# Mutations in a minibinder against Crygm2d3

The target is the Crygm2d3 protein from Euteleostomi.

Target sequence: MKVTFFEDRNFQGRSYECMGDCGDFSSYMSRCHSCRVDSGCWMMYDQPNYMGSGYFFRRGEYADYMSMFGMNNCIRSCRMIPMYRGSYRMRIYERENFGGQMYEMMDDCDNIMDRYRMSHCQSCHVMDGHWLFYDQPHYRGRMWHFGPGQYRNFSNYGGMRFMSMRRIMDSWY

Starting binder sequence: DPVKEEPFIDGLKVKIEKDENNDVKVTVKEDDGDNKGLKVKAKIEKKDKEIKVTVKIKFEGKNITYILRLPKN

Computed backbone of the complex, before any changes:
Amino acid sequence: MKVTFFEDRNFQGRSYECMGDCGDFSSYMSRCHSCRVDSGCWMMYDQPNYMGSGYFFRRGEYADYMSMFGMNNCIRSCRMIPMYRGSYRMRIYERENFGGQMYEMMDDCDNIMDRYRMSHCQSCHVMDGHWLFYDQPHYRGRMWHFGPGQYRNFSNYGGMRFMSMRRIMDSWY
Amino acid sequence: DPVKEEPFIDGLKVKIEKDENNDVKVTVKEDDGDNKGLKVKAKIEKKDKEIKVTVKIKFEGKNITYILRLPKN
């Protein structure tokens, strides 16, 4: 599992390799404008220690990722999403601490208001798989990664109000 | 089975598929739209040991270049 970051666009300049999670490579590179993802799926963050805005990267080469994703700042940390092959199952809840209306899903949802008449969700339980949550319908806006676990209050994640969710499939290539 | 890669690009669905004959199909569509603001060019280069796929997209004022290298059968 490797990601290579380059100082300049089009894979130019000095490079820095991450063989797994990297909490802060800004001390090695002040500029970081292109990258190559050799395998797997990754969350890239514009602040050290997996803070700030997160962006999802698949295997491939990204000649100008800042333009591609509309970023204002370079990637400063990255976290590998565990490879997963299996079923996908999670529950979303209207209120914090798994309160209020609950809906279980096994597939992508492009608009929770349309499908469930839910204006947003405040907690979730991911039973199986890894998922991306978005603060706008149709997988747009800011995104956040959730793997298996219990997430009792989304205010702990920058106060995001999620409206769509999709599975992270084919992460084992 | 065909090799399938689905790189995520905000607001777009991108699918790159390679079959057993090393033929590549690239599909790019808006997640929710009519594709009117979307321009796509794909270049497929069959090399000795790999197939290099370059996808260039103009979308919402952005110029996106995505490159994928696939193994040959």

All structures and outcomes described here come from computational prediction, and none has been measured experimentally.

## Glu5Asp

Glu5Asp, in the binder's first strand, gives about as good a predicted binder as the starting design. Both side chains form a salt bridge with target Arg59, which suggests that the pairing tolerates a shorter acid. The starting design remains the current lead.

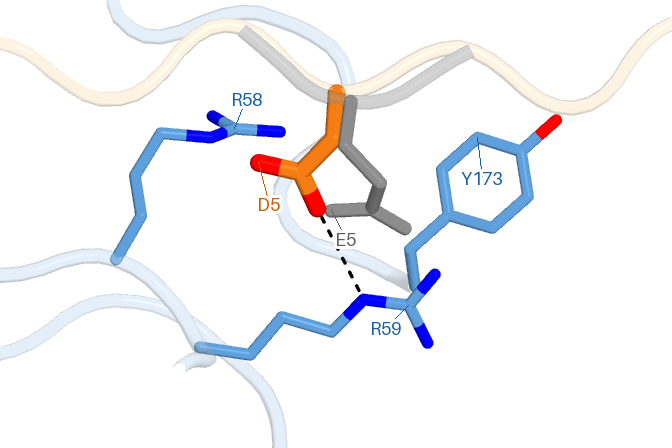
Glu5Asp beside target Arg58, Arg59 and Tyr173, with the old side chain in gray, the new one in orange and target residues in blue. In every panel, a dashed line is a polar contact in that particular model; some don't hold up in repeat predictions, and the text doesn't count them.

## Arg69Val

With Arg69Val in the sixth strand, the design is a far poorer predicted binder. The arginine makes a backbone hydrogen bond to target Arg59 and a salt bridge with target Glu61, whereas the valine design cannot be placed reliably on the target. Valine is short and uncharged, so losing the salt bridge is a plausible cause. Arg69 stays.

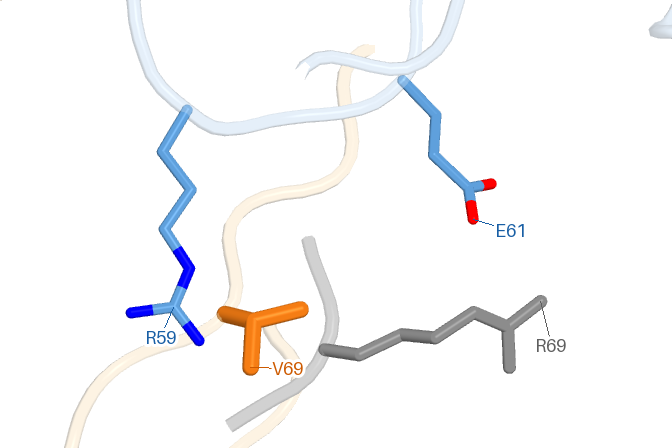
Arg69Val with target Arg59 and Glu61.

## Pro7Leu

Pro7Leu, in the first strand, yields a better predicted binder and becomes the current lead. Proline only grazes target Arg58, and leucine lightly brushes both Arg58 and Met68. Elsewhere, binder Leu70 comes to rest against target Tyr173. These modest contacts may not be the whole explanation: replacing proline also restores a backbone amide hydrogen and may allow a more regular strand.

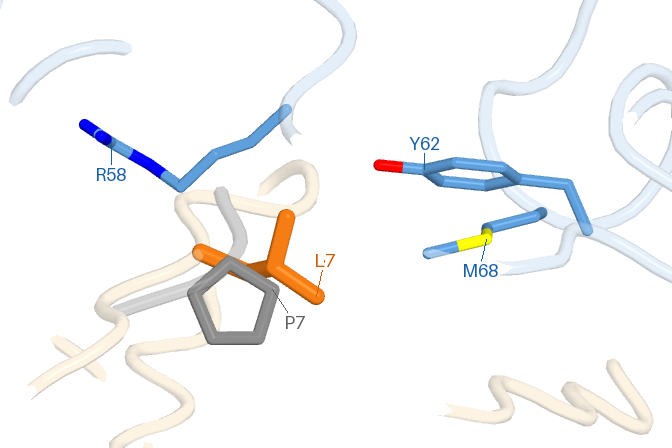
Pro7Leu with target Arg58, Tyr62 and Met68.

## Ile9Lys

The design carrying Ile9Lys is a much poorer predicted binder than the current lead. Isoleucine, in the first strand, lies against target Met68, but with lysine no dependable binding arrangement emerges. A charged group is probably costly at this nonpolar contact, and the mutation is dropped.

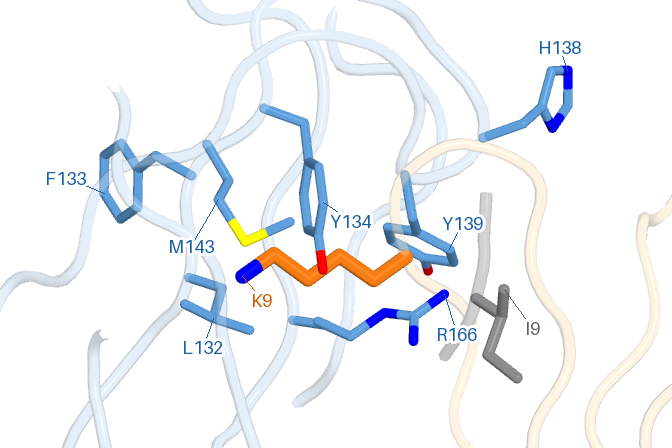
Ile9Lys laid onto the earlier design's pose, with target residues including Leu132, Tyr134, Tyr139 and Arg166.

## Asp32Gly

A better predicted binder results from the loop mutation Asp32Gly, which joins Leu7 in the current lead. Just before and after this change, the position has only marginal contact with target His138, and the differences appear elsewhere. Binder Gly11 gains a backbone-to-backbone hydrogen bond with target Tyr139, and binder Glu30 gains a salt bridge with target Arg140, while binder Val3, Leu70 and Pro71 lose their packing against target Tyr173. Glycine's flexibility may let the binder settle more closely against the target loop bearing Tyr139 and Arg140.

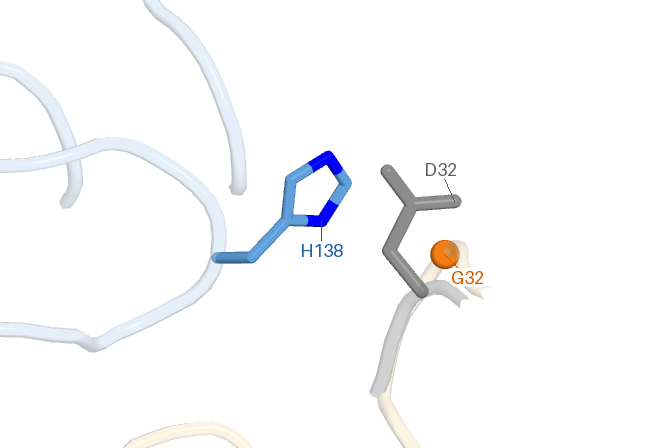
Asp32Gly beside target His138.

## Phe59Asn

Phe59Asn, in the fifth strand, makes the design a far poorer predicted binder and is not kept. Phenylalanine only skims target Arg140, and asparagine has no consistent target contact. The neighbouring binder residue, Glu60, loses its salt bridge with Arg140, although binder Asp31 gains a backbone hydrogen bond to that arginine. The phenylalanine may therefore act indirectly, supporting the part of the fold that positions Glu60.

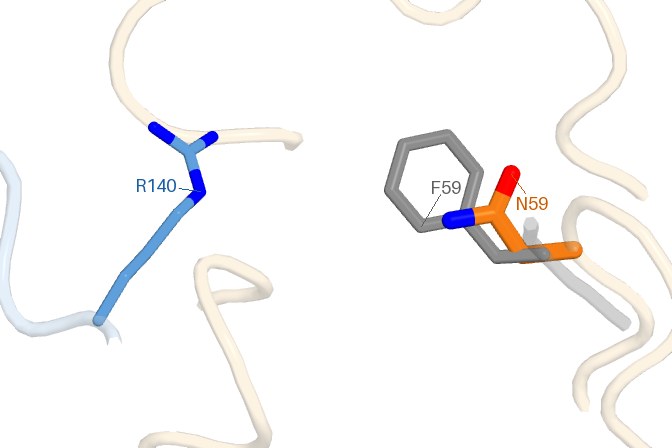
Phe59Asn beside target Arg140.

## Leu68Pro

Introducing Leu68Pro into the sixth strand gives a poorer predicted binder. Leucine rests against target Arg59, whereas proline makes only glancing contact with Arg59 and Gly60, and the binder shifts on the target.

Binder Glu5 and Glu60 lose their salt bridges to target Arg59 and Arg140, respectively, and binder Gly11 loses its hydrogen bond to target Tyr139. Binder Glu6 also approaches the like-charged target Asp108. New contacts, from binder Leu7 to target Phe56 and from binder Glu50 to target Arg59, do not compensate. Proline probably distorts a strand that pairs with the target's backbone, and Leu68 is retained.

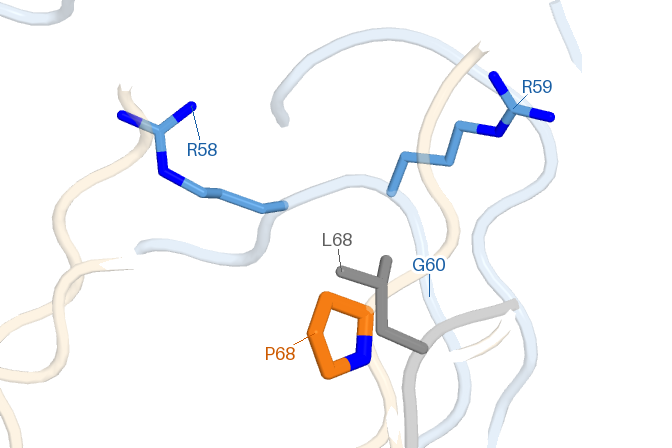
Leu68Pro with target Arg58, Arg59 and Gly60.

## Ile9Trp

As a predicted binder, the Ile9Trp design is comparable to the current lead, which stays unchanged. Tryptophan preserves the packing against target Met68 and also reaches target Phe69, while binder Asn63 loses a backbone hydrogen bond to target Ser67. The site appears to have room for a larger hydrophobic residue, without a net benefit.

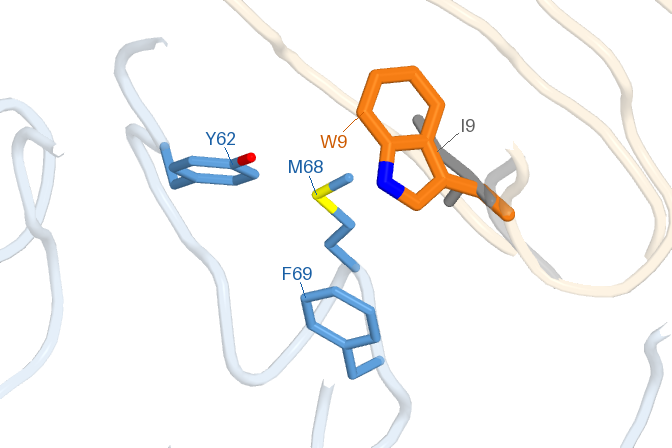
Ile9Trp with target Tyr62, Met68 and Phe69.

## Ile9Pro

At the same position, Ile9Pro produces a far poorer predicted binder and is set aside. Proline still lies against target Met68, but the backbone hydrogen bond between binder Gly11 and target Tyr139 disappears. Together with the lysine and tryptophan designs, this suggests that position 9 needs both a hydrophobic side chain and an ordinary strand backbone.

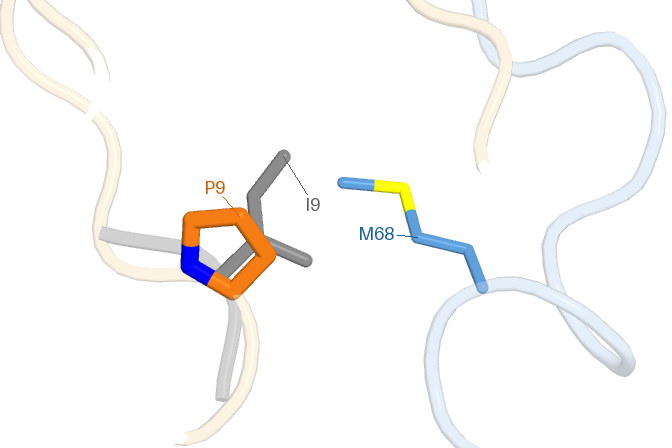
Ile9Pro beside target Met68.

## Phe8Trp

The first-strand mutation Phe8Trp gives a poorer predicted binder. In the current lead, phenylalanine sits against target Tyr139 and Arg166. Tryptophan keeps Arg166 but exchanges Tyr139 for target Phe56 and Leu132, and binder Leu7 gains contact with target Tyr62. The larger ring seems to fit less well despite its new partners, and it is not carried forward.

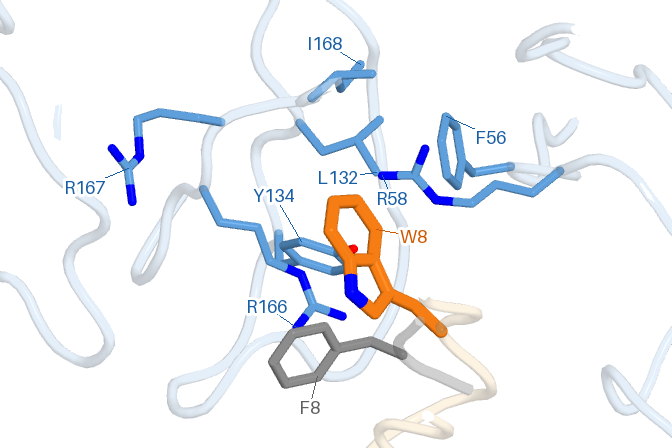
Phe8Trp with target residues including Phe56, Leu132, Tyr134 and Arg166.

## Phe8Leu

With Phe8Leu, the design is a far poorer predicted binder than the current lead. Leucine touches the same target residues, Tyr139 and Arg166, so the contacts alone do not explain the loss. A flat aromatic ring may pack against tyrosine and arginine better than a branched aliphatic group can, which would also fit the smaller penalty for tryptophan. Phe8 remains.

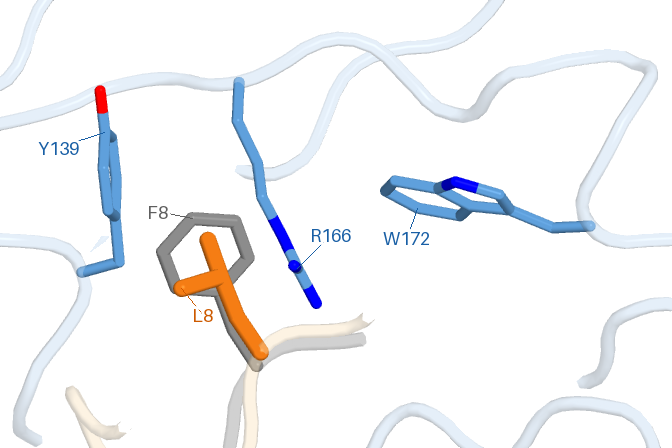
Phe8Leu with target Tyr139, Arg166 and Trp172.

## Tyr66Leu

Tyr66Leu, in the sixth strand, leaves a much poorer predicted binder. The tyrosine hydrogen bonds to target Arg58 and the backbone of target Arg59, and lies against target Gly60 and Tyr62. With leucine, the binder's placement becomes uncertain. Both the hydroxyl and the ring probably contribute, although this mutation cannot separate them. The current lead keeps Tyr66.

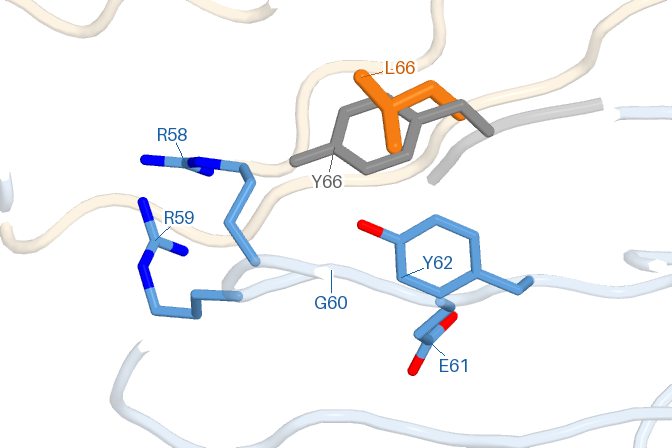
Tyr66Leu with target Arg58, Arg59, Gly60, Glu61 and Tyr62.

## Asp31Ile

The loop mutation Asp31Ile makes a better predicted binder and is added to the current lead. Aspartate hydrogen bonds to target His138 and rests against His138 and Tyr139, but it also sits near the negatively charged target Asp110. Isoleucine keeps the packing while giving up the hydrogen bond and the charge. Meanwhile, binder Asp10 replaces binder Glu30 in a salt bridge with target Arg140. Relief of charge repulsion plausibly outweighs the lost hydrogen bond.

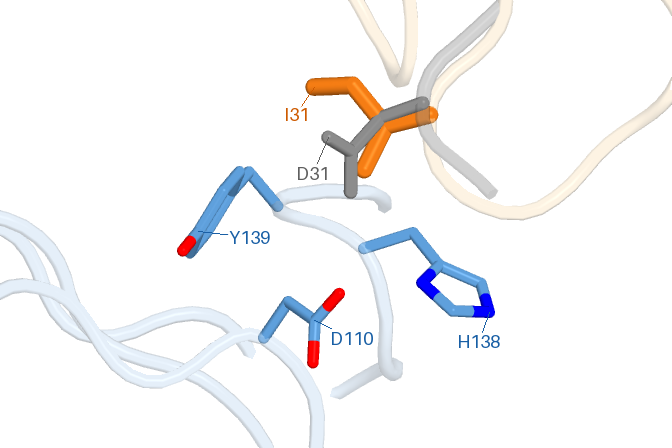
Asp31Ile with target Asp110, His138 and Tyr139.

## Ile31Phe

Ile31Phe gives a predicted binder on a par with the current lead, so isoleucine stays. Either residue lies against target His138 and Tyr139. With phenylalanine, binder Glu6 gains a backbone hydrogen bond to target Arg58, and binder Leu7 and Ile9 gain packing against target Met68 and Phe69, respectively, but binder Asp10 loses its salt bridge with target Arg140. The result suggests that a nonpolar character matters more here than exact shape.

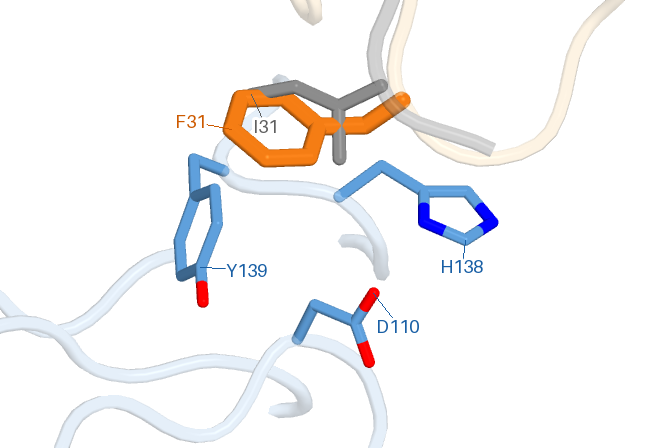
Ile31Phe with target Asp110, His138 and Tyr139.

## Gly61Asp

The design with Gly61Asp is neither a clearly better nor a clearly poorer predicted binder. This loop position makes no persistent target contact as glycine or aspartate, which probably explains its tolerance. The current lead is unchanged.

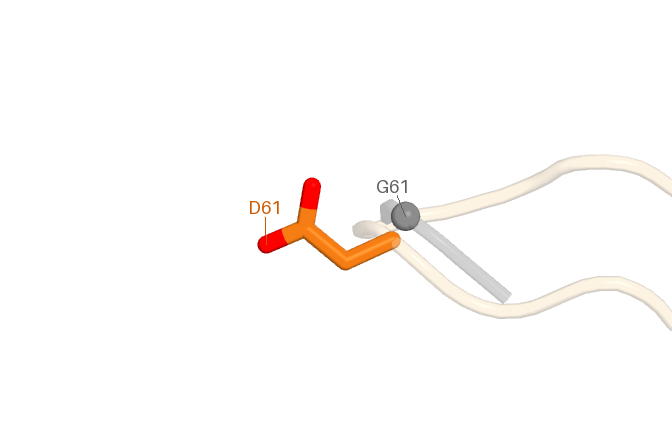
Gly61Asp, with no target residue close enough to be drawn.

## Pro7Leu, Asp31Ile and Asp32Gly together

The best design overall carries Pro7Leu, Asp31Ile and Asp32Gly. It is a far better predicted binder than the starting design, and its interface is modelled with confidence.

Final binder sequence: DPVKEELFIDGLKVKIEKDENNDVKVTVKEIGGDNKGLKVKAKIEKKDKEIKVTVKIKFEGKNITYILRLPKN

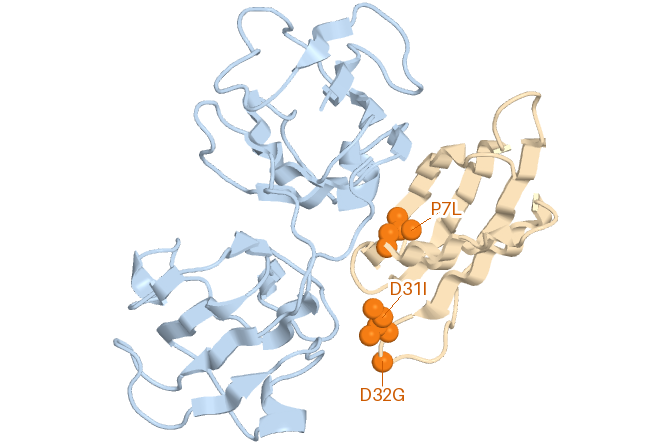
The whole final complex, with the target in pale blue, the binder in pale orange and the side chains that differ from the start as orange spheres.

The predictions favor a binder whose sixth strand runs along target residues Arg58 to Ala63, with binder Thr65 and Ile67 pairing backbone to backbone with target Ala63 and Glu61. On this strand they prefer tyrosine at position 66 for hydrogen bonding and packing, leucine at 68 against target Arg59, and arginine at 69 opposite target Glu61.

In the binder's first strand, either acid at position 5 pairs with target Arg59. The preferred residues nearby are leucine at 7, phenylalanine at 8 against target Tyr139 and Arg166, and isoleucine or tryptophan at 9 against target Met68. Around the target loop from His138 to Arg140, the predictions favor a hydrophobic residue at binder position 31, glycine at 32 and phenylalanine at 59, with binder Asp10 and Glu60 engaging the arginine and binder Gly11 bonding to the backbone of Tyr139.

They disfavor proline at binder strand positions 7, 9 and 68, lysine at 9, an acid at 31 near target Asp110, and the loss of the aromatic rings at 8, 59 and 66 or of the arginine at 69.